The binder covered a patch on one helix of the target, along with the loop leading into it and a little of the neighbouring strands. The patch ran from small and polar residues at one end, through exposed hydrophobic side chains, to a group of charges at the other. The target was a Roadblock/LAMTOR2 domain-containing protein from the Terrabacteria group, possibly a single domain of it. All structures and binding effects described here were predicted by computation, and none was measured in a laboratory.

Target sequence: MELDEILSNLIENVDGAIGAAVGGLDGLLVEQFPADARVPLSSLVAENANLIRNTVNAYKTVLNLGAVGEMIVQSDKVMSYLRPITGDFFLTLVLEPKGNLGKARLMSNEAVRQLKGTLS

Starting minibinder sequence: MEEVTLVFIDKNGKKRKVPVPLPKIVKDKRDLEDFAFWIGFEQDKDIVTVQVWKGNELLLEVKVR

In silico complex, binder last:
Amino acid sequence: MELDEILSNLIENVDGAIGAAVGGLDGLLVEQFPADARVPLSSLVAENANLIRNTVNAYKTVLNLGAVGEMIVQSDKVMSYLRPITGDFFLTLVLEPKGNLGKARLMSNEAVRQLKGTLS
Amino acid sequence: MEEVTLVFIDKNGKKRKVPVPLPKIVKDKRDLEDFAFWIGFEQDKDIVTVQVWKGNELLLEVKVR
């Protein structure tokens, strides 16, 4: 399954989803959907890469509080849902601010399983 | 076909039970927790907790509000 197909299926199955992207921890965009998203997915990937690296290192290495499984950034305009995929990649899913987090989580669990099979 | 009972618990402790089939994408405990949260969050705003039961066994409980 292609990256854009995985992301489009994710968006289509999460009510209120605005867009999704796969990024590298180097801050570079690997893939996004939709291509013309109303939010700046490439810039969000760059910012989210910094956030994930710093937070994962802090919890695992500095604080000894284990591996970070997800991160959520709630603003008044969006909810950004962040998932590690591998050691080098992460998923960012952007929702309307009051989206159903349970549905977002469940559909992202499946998307991450599929992305792990595709990214190498 | 797998089926579970969802128990929706409101802020006053009142319970409502609903049997549901599990979606095929629910493959593990993490998926089951996220499914319970999803369905519980769609309920009336007074619902704060969802329990998942298989027969007489409580499998898990999630807070949705």

The target's helix presented L101, G102, K103, R105, L106, M107, N109, E110 and R113, with D15, G99 and N100 in loops and Y81 and R83 on strands. The binder met this surface with its first helix and the preceding loop. Each trial made an edit to the parent sequence, meaning the best design up to that point, and was compared with it.

Trial 1, I25G, was predicted to diminish binding sharply. In the binder's loop, I25 had packed against the target's L106 and M107, and its backbone had hydrogen-bonded to R113. The glycine variant could not be placed reliably on the target. Removing the side chain probably uncovered that hydrophobic pair and loosened the loop as well.

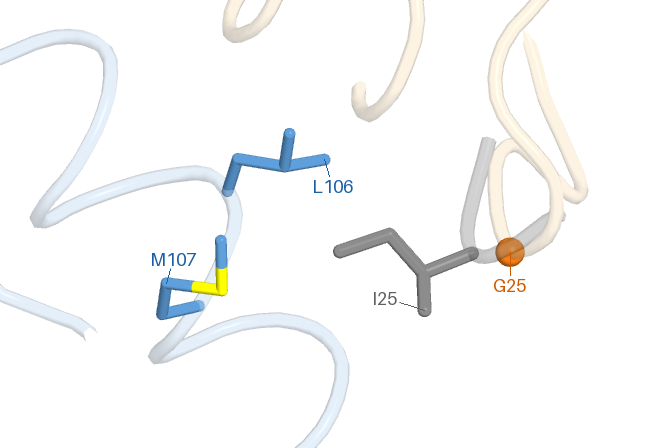
I25G laid onto the parent's pose beside the target's L106 and M107, with the old side chain gray, the new residue orange and target residues blue. Here and below, any dashes link polar atoms that lie close in one sampled model; the text goes by what most predictions agree on, which may be fewer bonds.

R30S, in trial 2, was expected to hurt badly. R30, on the binder's helix, had packed against and hydrogen-bonded to the target's N109, while lying close to the like charge of R83. Serine removed that possible repulsion, yet no dependable complex emerged. The arginine's reach to N109 may have been worth more than its charge cost.

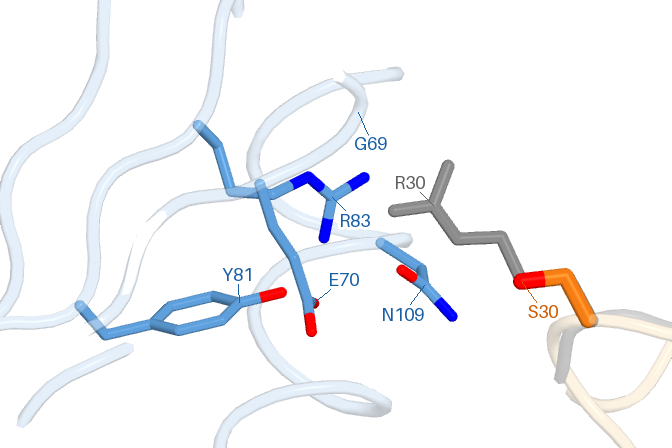
R30S laid onto the parent's pose, with the target's Y81, R83 and N109 among the residues drawn.

Trial 3 made the edit F35Y, which was predicted to boost binding. Both rings packed from the binder's helix against the target's L106, and the backbone hydrogen bond from the binder's I25 to R113 was lost. These contacts did not explain the gain, although tyrosine keeps the aromatic face while adding a hydroxyl that could suit a partly exposed position. F35Y was carried into the parent sequence.

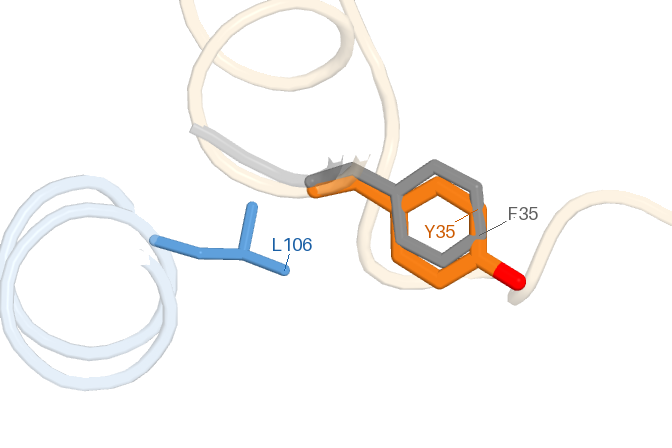
F35Y beside the target's L106.

Trial 4 applied R30S to this new parent sequence, and the edit was again expected to hurt a great deal. R30 had still been packing and hydrogen-bonding with the target's N109, and with serine the binder's placement was once more uncertain. The tyrosine at position 35 evidently did not make up for the missing arginine.

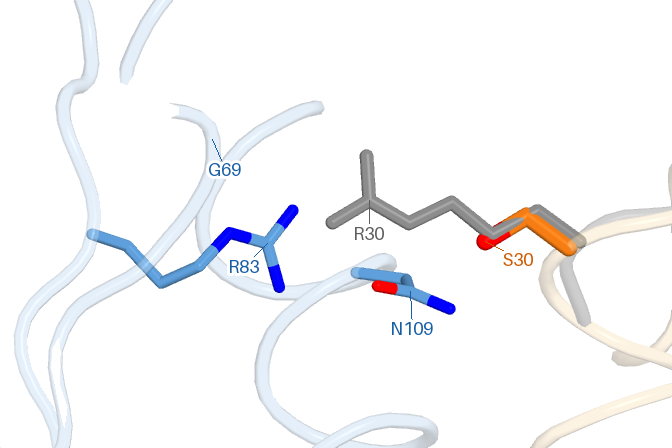
R30S laid onto the parent's pose near the target's G69, R83 and N109.

For E42Q, in trial 5, the prediction was greatly diminished binding. The binder's helical E42 had sat near the target's D15, an apparently unfavourable pairing of acids. Glutamine offered nearly the same shape without the charge, but the variant had no trustworthy binding position. The interface contacts gave no reason for this; the glutamate may have mattered within the binder itself.

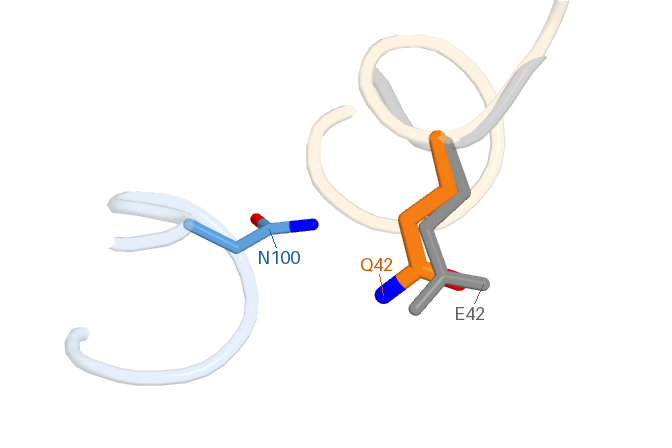
E42Q laid onto the parent's pose near the target's N100.

Trial 6 introduced W38N and was predicted to diminish binding severely. W38 had lain across the target's N100, G102, K103, L106 and M107, with a backbone hydrogen bond to N100. A glycine in a helix leaves room for a broad ring to settle close to the backbone, and the indole seemed to use that room at G102. Asparagine, small and polar, could hardly cover the same area, and no convincing complex was found.

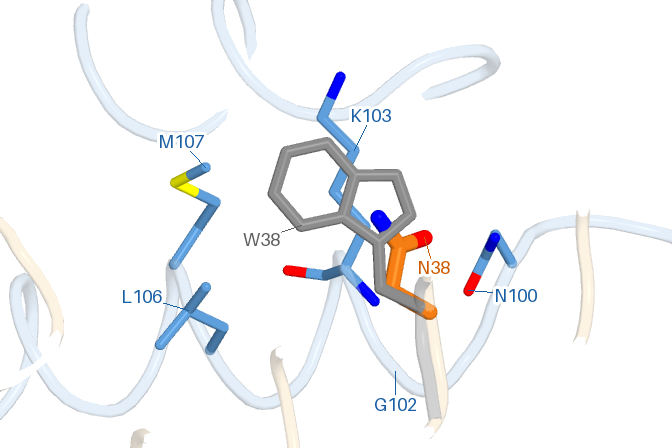
W38N laid onto the parent's pose among the target's N100, G102, K103, L106 and M107.

A large drop in predicted binding also followed V26Y in trial 7. In the parent sequence, this loop valine had touched the target's L106, alongside several other binder residues. With tyrosine the docking became unreliable. The ring may have been too bulky for the space around that leucine, or may have altered the loop's shape.

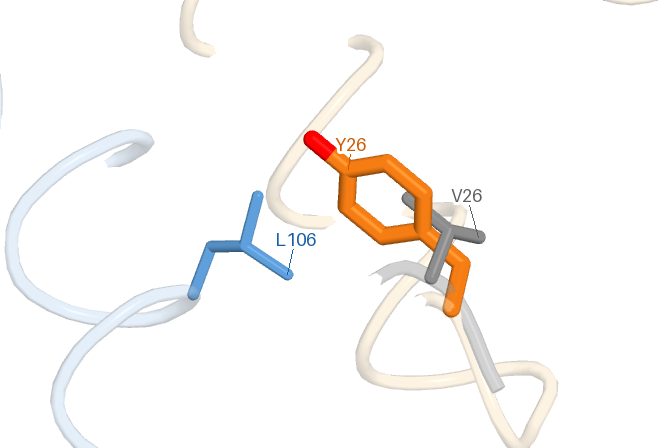
V26Y laid onto the parent's pose next to the target's L106.

Trial 8, D34R, was expected to hurt considerably. From the binder's helix, D34 had packed against the target's R105 and L106 and hydrogen-bonded to N109. The variant yielded no well-defined complex. A short acid had become a long base right beside R105, so repulsion and crowding were both plausible causes.

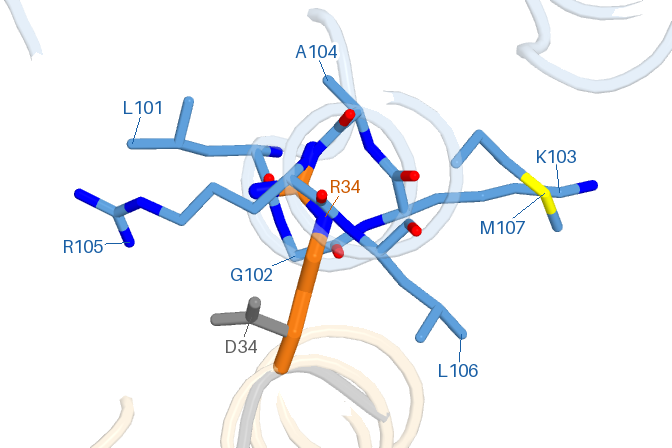
D34R laid onto the parent's pose against the target's helix from L101 to M107.

With R30T, trial 9 was predicted to diminish binding steeply. The binder's arginine had supplied both packing and a hydrogen bond at the target's N109, and its replacement left the arrangement of the two chains in doubt. Threonine has a methyl group more than serine but little extra reach, and its branching is poorly suited to a helix.

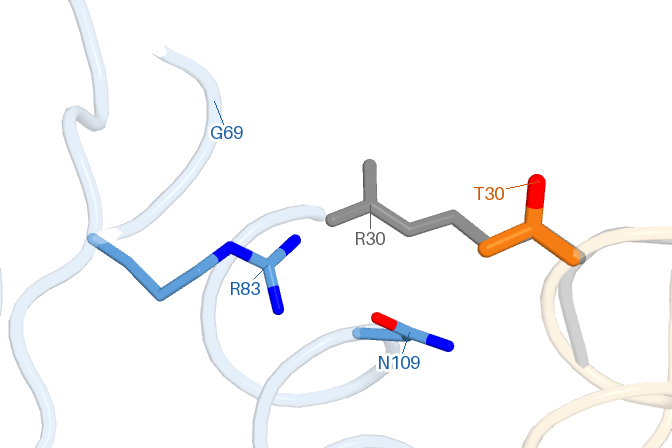
R30T laid onto the parent's pose near the target's G69, R83 and N109.

K27Y came in trial 10 and was expected to hurt substantially. K27, in the binder's loop, had formed a salt bridge with the target's E110 despite the nearby positive charge of R113. Tyrosine could not supply that charge pairing, and the variant found no secure position. This suggested that the attraction to E110 outweighed any repulsion from R113.

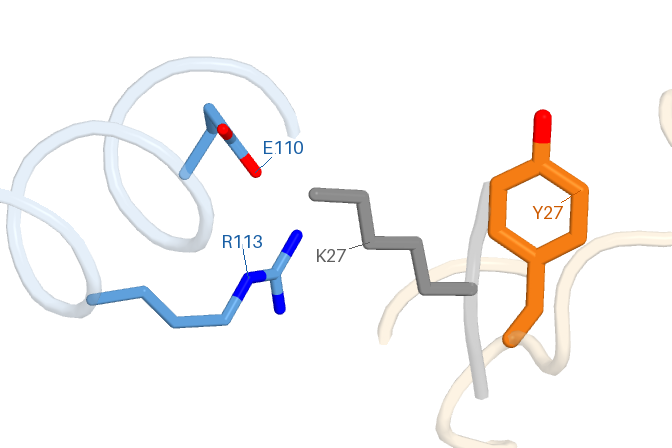
K27Y laid onto the parent's pose beside the target's E110 and R113.

In trial 11, F41M was expected to help. The phenylalanine on the binder's helix had packed against the target's N100, whereas methionine only grazed it, so added contact was not the explanation. A flexible side chain that favours helices may simply have sat more comfortably by this polar loop than a rigid ring. F41M joined F35Y in the parent sequence.

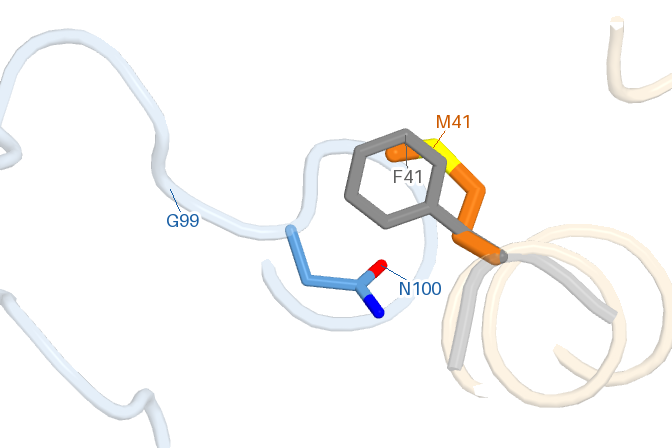
F41M beside the target's G99 and N100.

Trial 12, D34S, was predicted to diminish binding, though not drastically. Serine at this binder position kept the aspartate's packing against the target's R105 and L106 and its hydrogen bond to N109. Since the partners were unchanged, the loss may have come from removing a negative charge near R105. That reading also fitted the larger penalty when arginine reversed the charge.

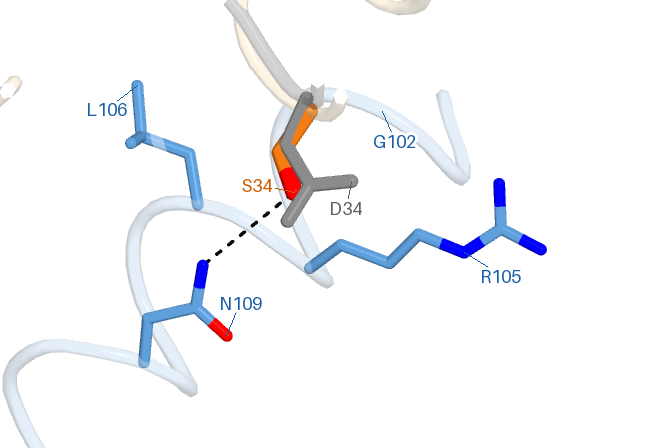
D34S among the target's G102, R105, L106 and N109.

M41V, the edit in trial 13, was expected to hurt. Valine packed against the target's N100 where the binder's methionine had only brushed it, so closer contact again failed to mean a better design. Valine branches near the backbone and is a poorer helix former. Methionine's flexibility and helical preference could account for its advantage over both valine and phenylalanine.

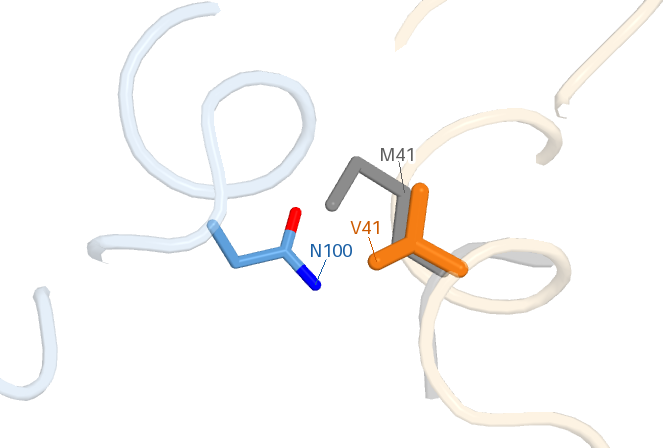
M41V beside the target's N100.

Trial 14 brought R30V, and predicted binding fell heavily. Valine could offer a hydrophobic surface but no side-chain hydrogen bond to the target's N109, and it was much shorter than the binder's arginine. As with serine and threonine, the complex could not be modelled with confidence.

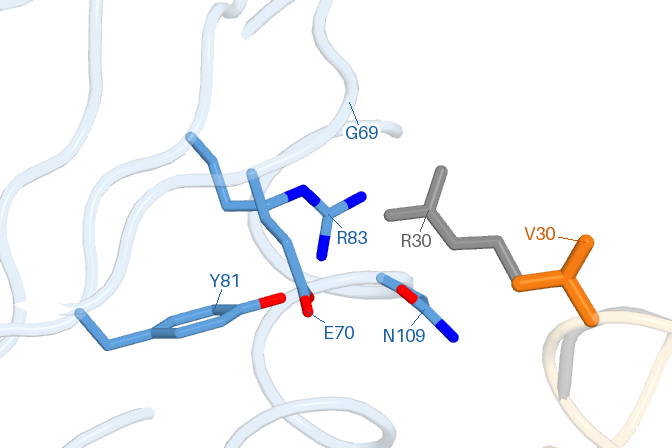
R30V laid onto the parent's pose, with the target's Y81, R83 and N109 among the residues drawn.

R30Y, in trial 15, was likewise expected to hurt badly. Tyrosine had both size and a hydrogen-bonding group, yet it gave no reliable complex in place of the arginine that had lain against the target's N109. Bulk alone was therefore not enough. All the replacements tried had given up a long, flexible, positively charged side chain, and the trials did not separate those properties.

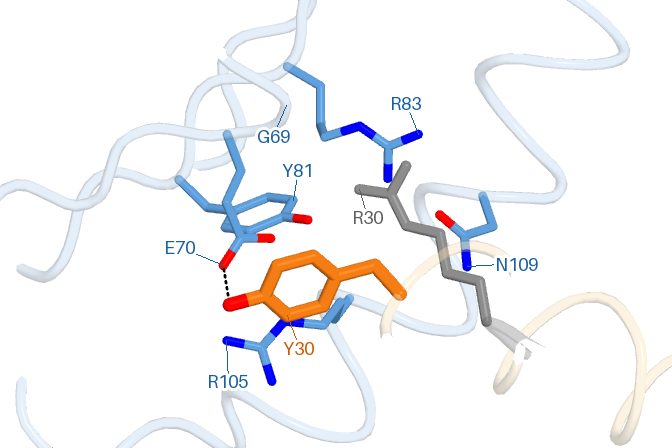
R30Y near the target's Y81, R83, R105 and N109.

Trial 16 made the edit Y35I, which was predicted to diminish binding greatly. The binder's tyrosine had packed against the target's L106, and with isoleucine the binding position became uncertain. Both phenylalanine and tyrosine had supported a complex, so the site probably needed the reach and flat face of a ring, beyond mere hydrophobicity.

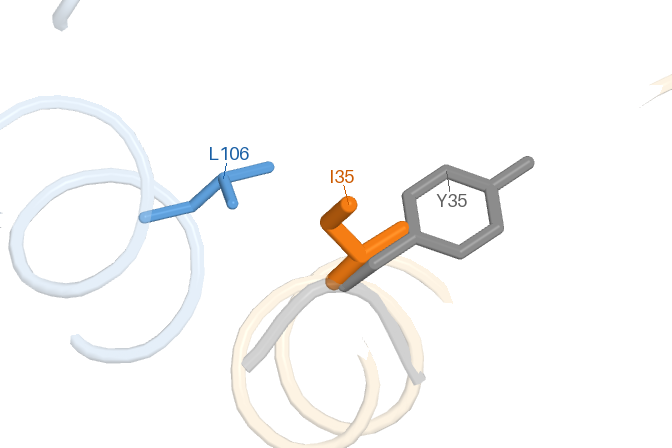
Y35I laid onto the parent's pose beside the target's L106.

F37L, in trial 17, was predicted to boost binding. In the parent sequence, F37 had packed from the binder's helix against the target's G102, and leucine kept that contact. Elsewhere, a salt bridge between the binder's D28 and the target's R113 disappeared. The contacts did not account for the improvement, though a smaller side chain with a stronger helical preference may have fitted more easily. The edit was kept.

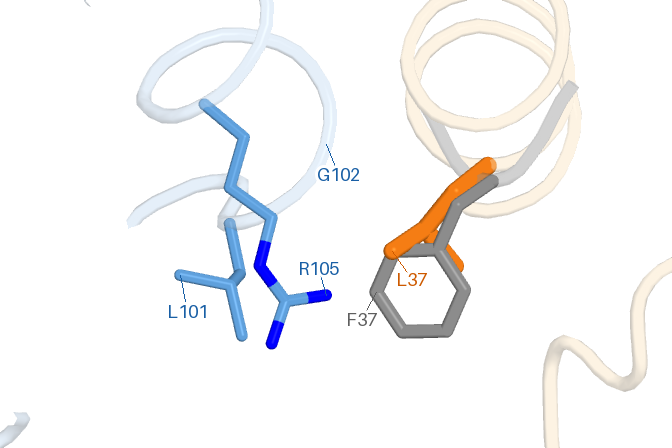
F37L near the target's L101, G102 and R105.

The best design overall was F35Y+F37L+F41M. It was predicted to bind far better than the starting design, and its interface was modelled with confidence. In that model M41 did pack against the target's N100, and R30 still lay against N109, though without the hydrogen bond.

Final minibinder sequence: MEEVTLVFIDKNGKKRKVPVPLPKIVKDKRDLEDYALWIGMEQDKDIVTVQVWKGNELLLEVKVR

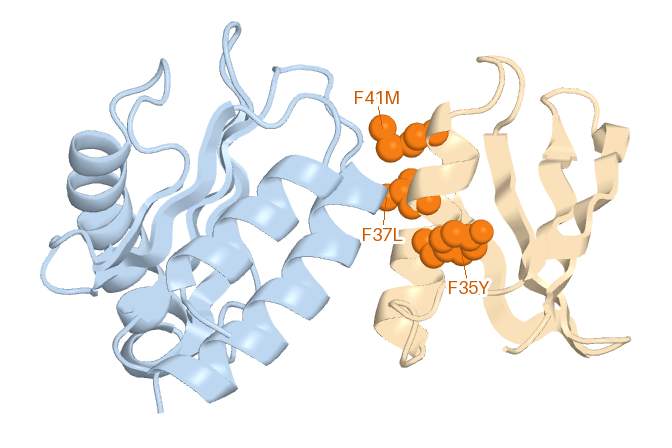
The whole final complex, with the target pale blue, the binder pale orange and the side chains that differ from the start shown as orange spheres.

Taken together, the predictions favoured a binder that covered the target's L106 and M107 with well-fitted hydrophobic side chains. That meant tryptophan at binder position 38, reaching across G102 to N100, isoleucine at 25, a compact valine at 26, and an aromatic ring at 35, preferably tyrosine. Towards the target's G102 and N100, they preferred leucine at 37 and methionine at 41 to phenylalanine.

On the polar side, the predictions favoured binder K27 opposite the target's E110, R30 against N109, and D34 beside R105 and N109. The binder's D31 paired with R113 and hydrogen-bonded to N109 in both the starting and final models, but was never varied. The changes to avoid were stripping down the side chains at 25 or 38, enlarging 26 to a ring, placing a beta-branched residue at 35 or 41, and removing the charge at 27 or 34 or reversing it at 34. R30 and E42 were also best left in place: each sat near a like charge on the target, yet every neutral replacement tried was predicted to diminish binding greatly.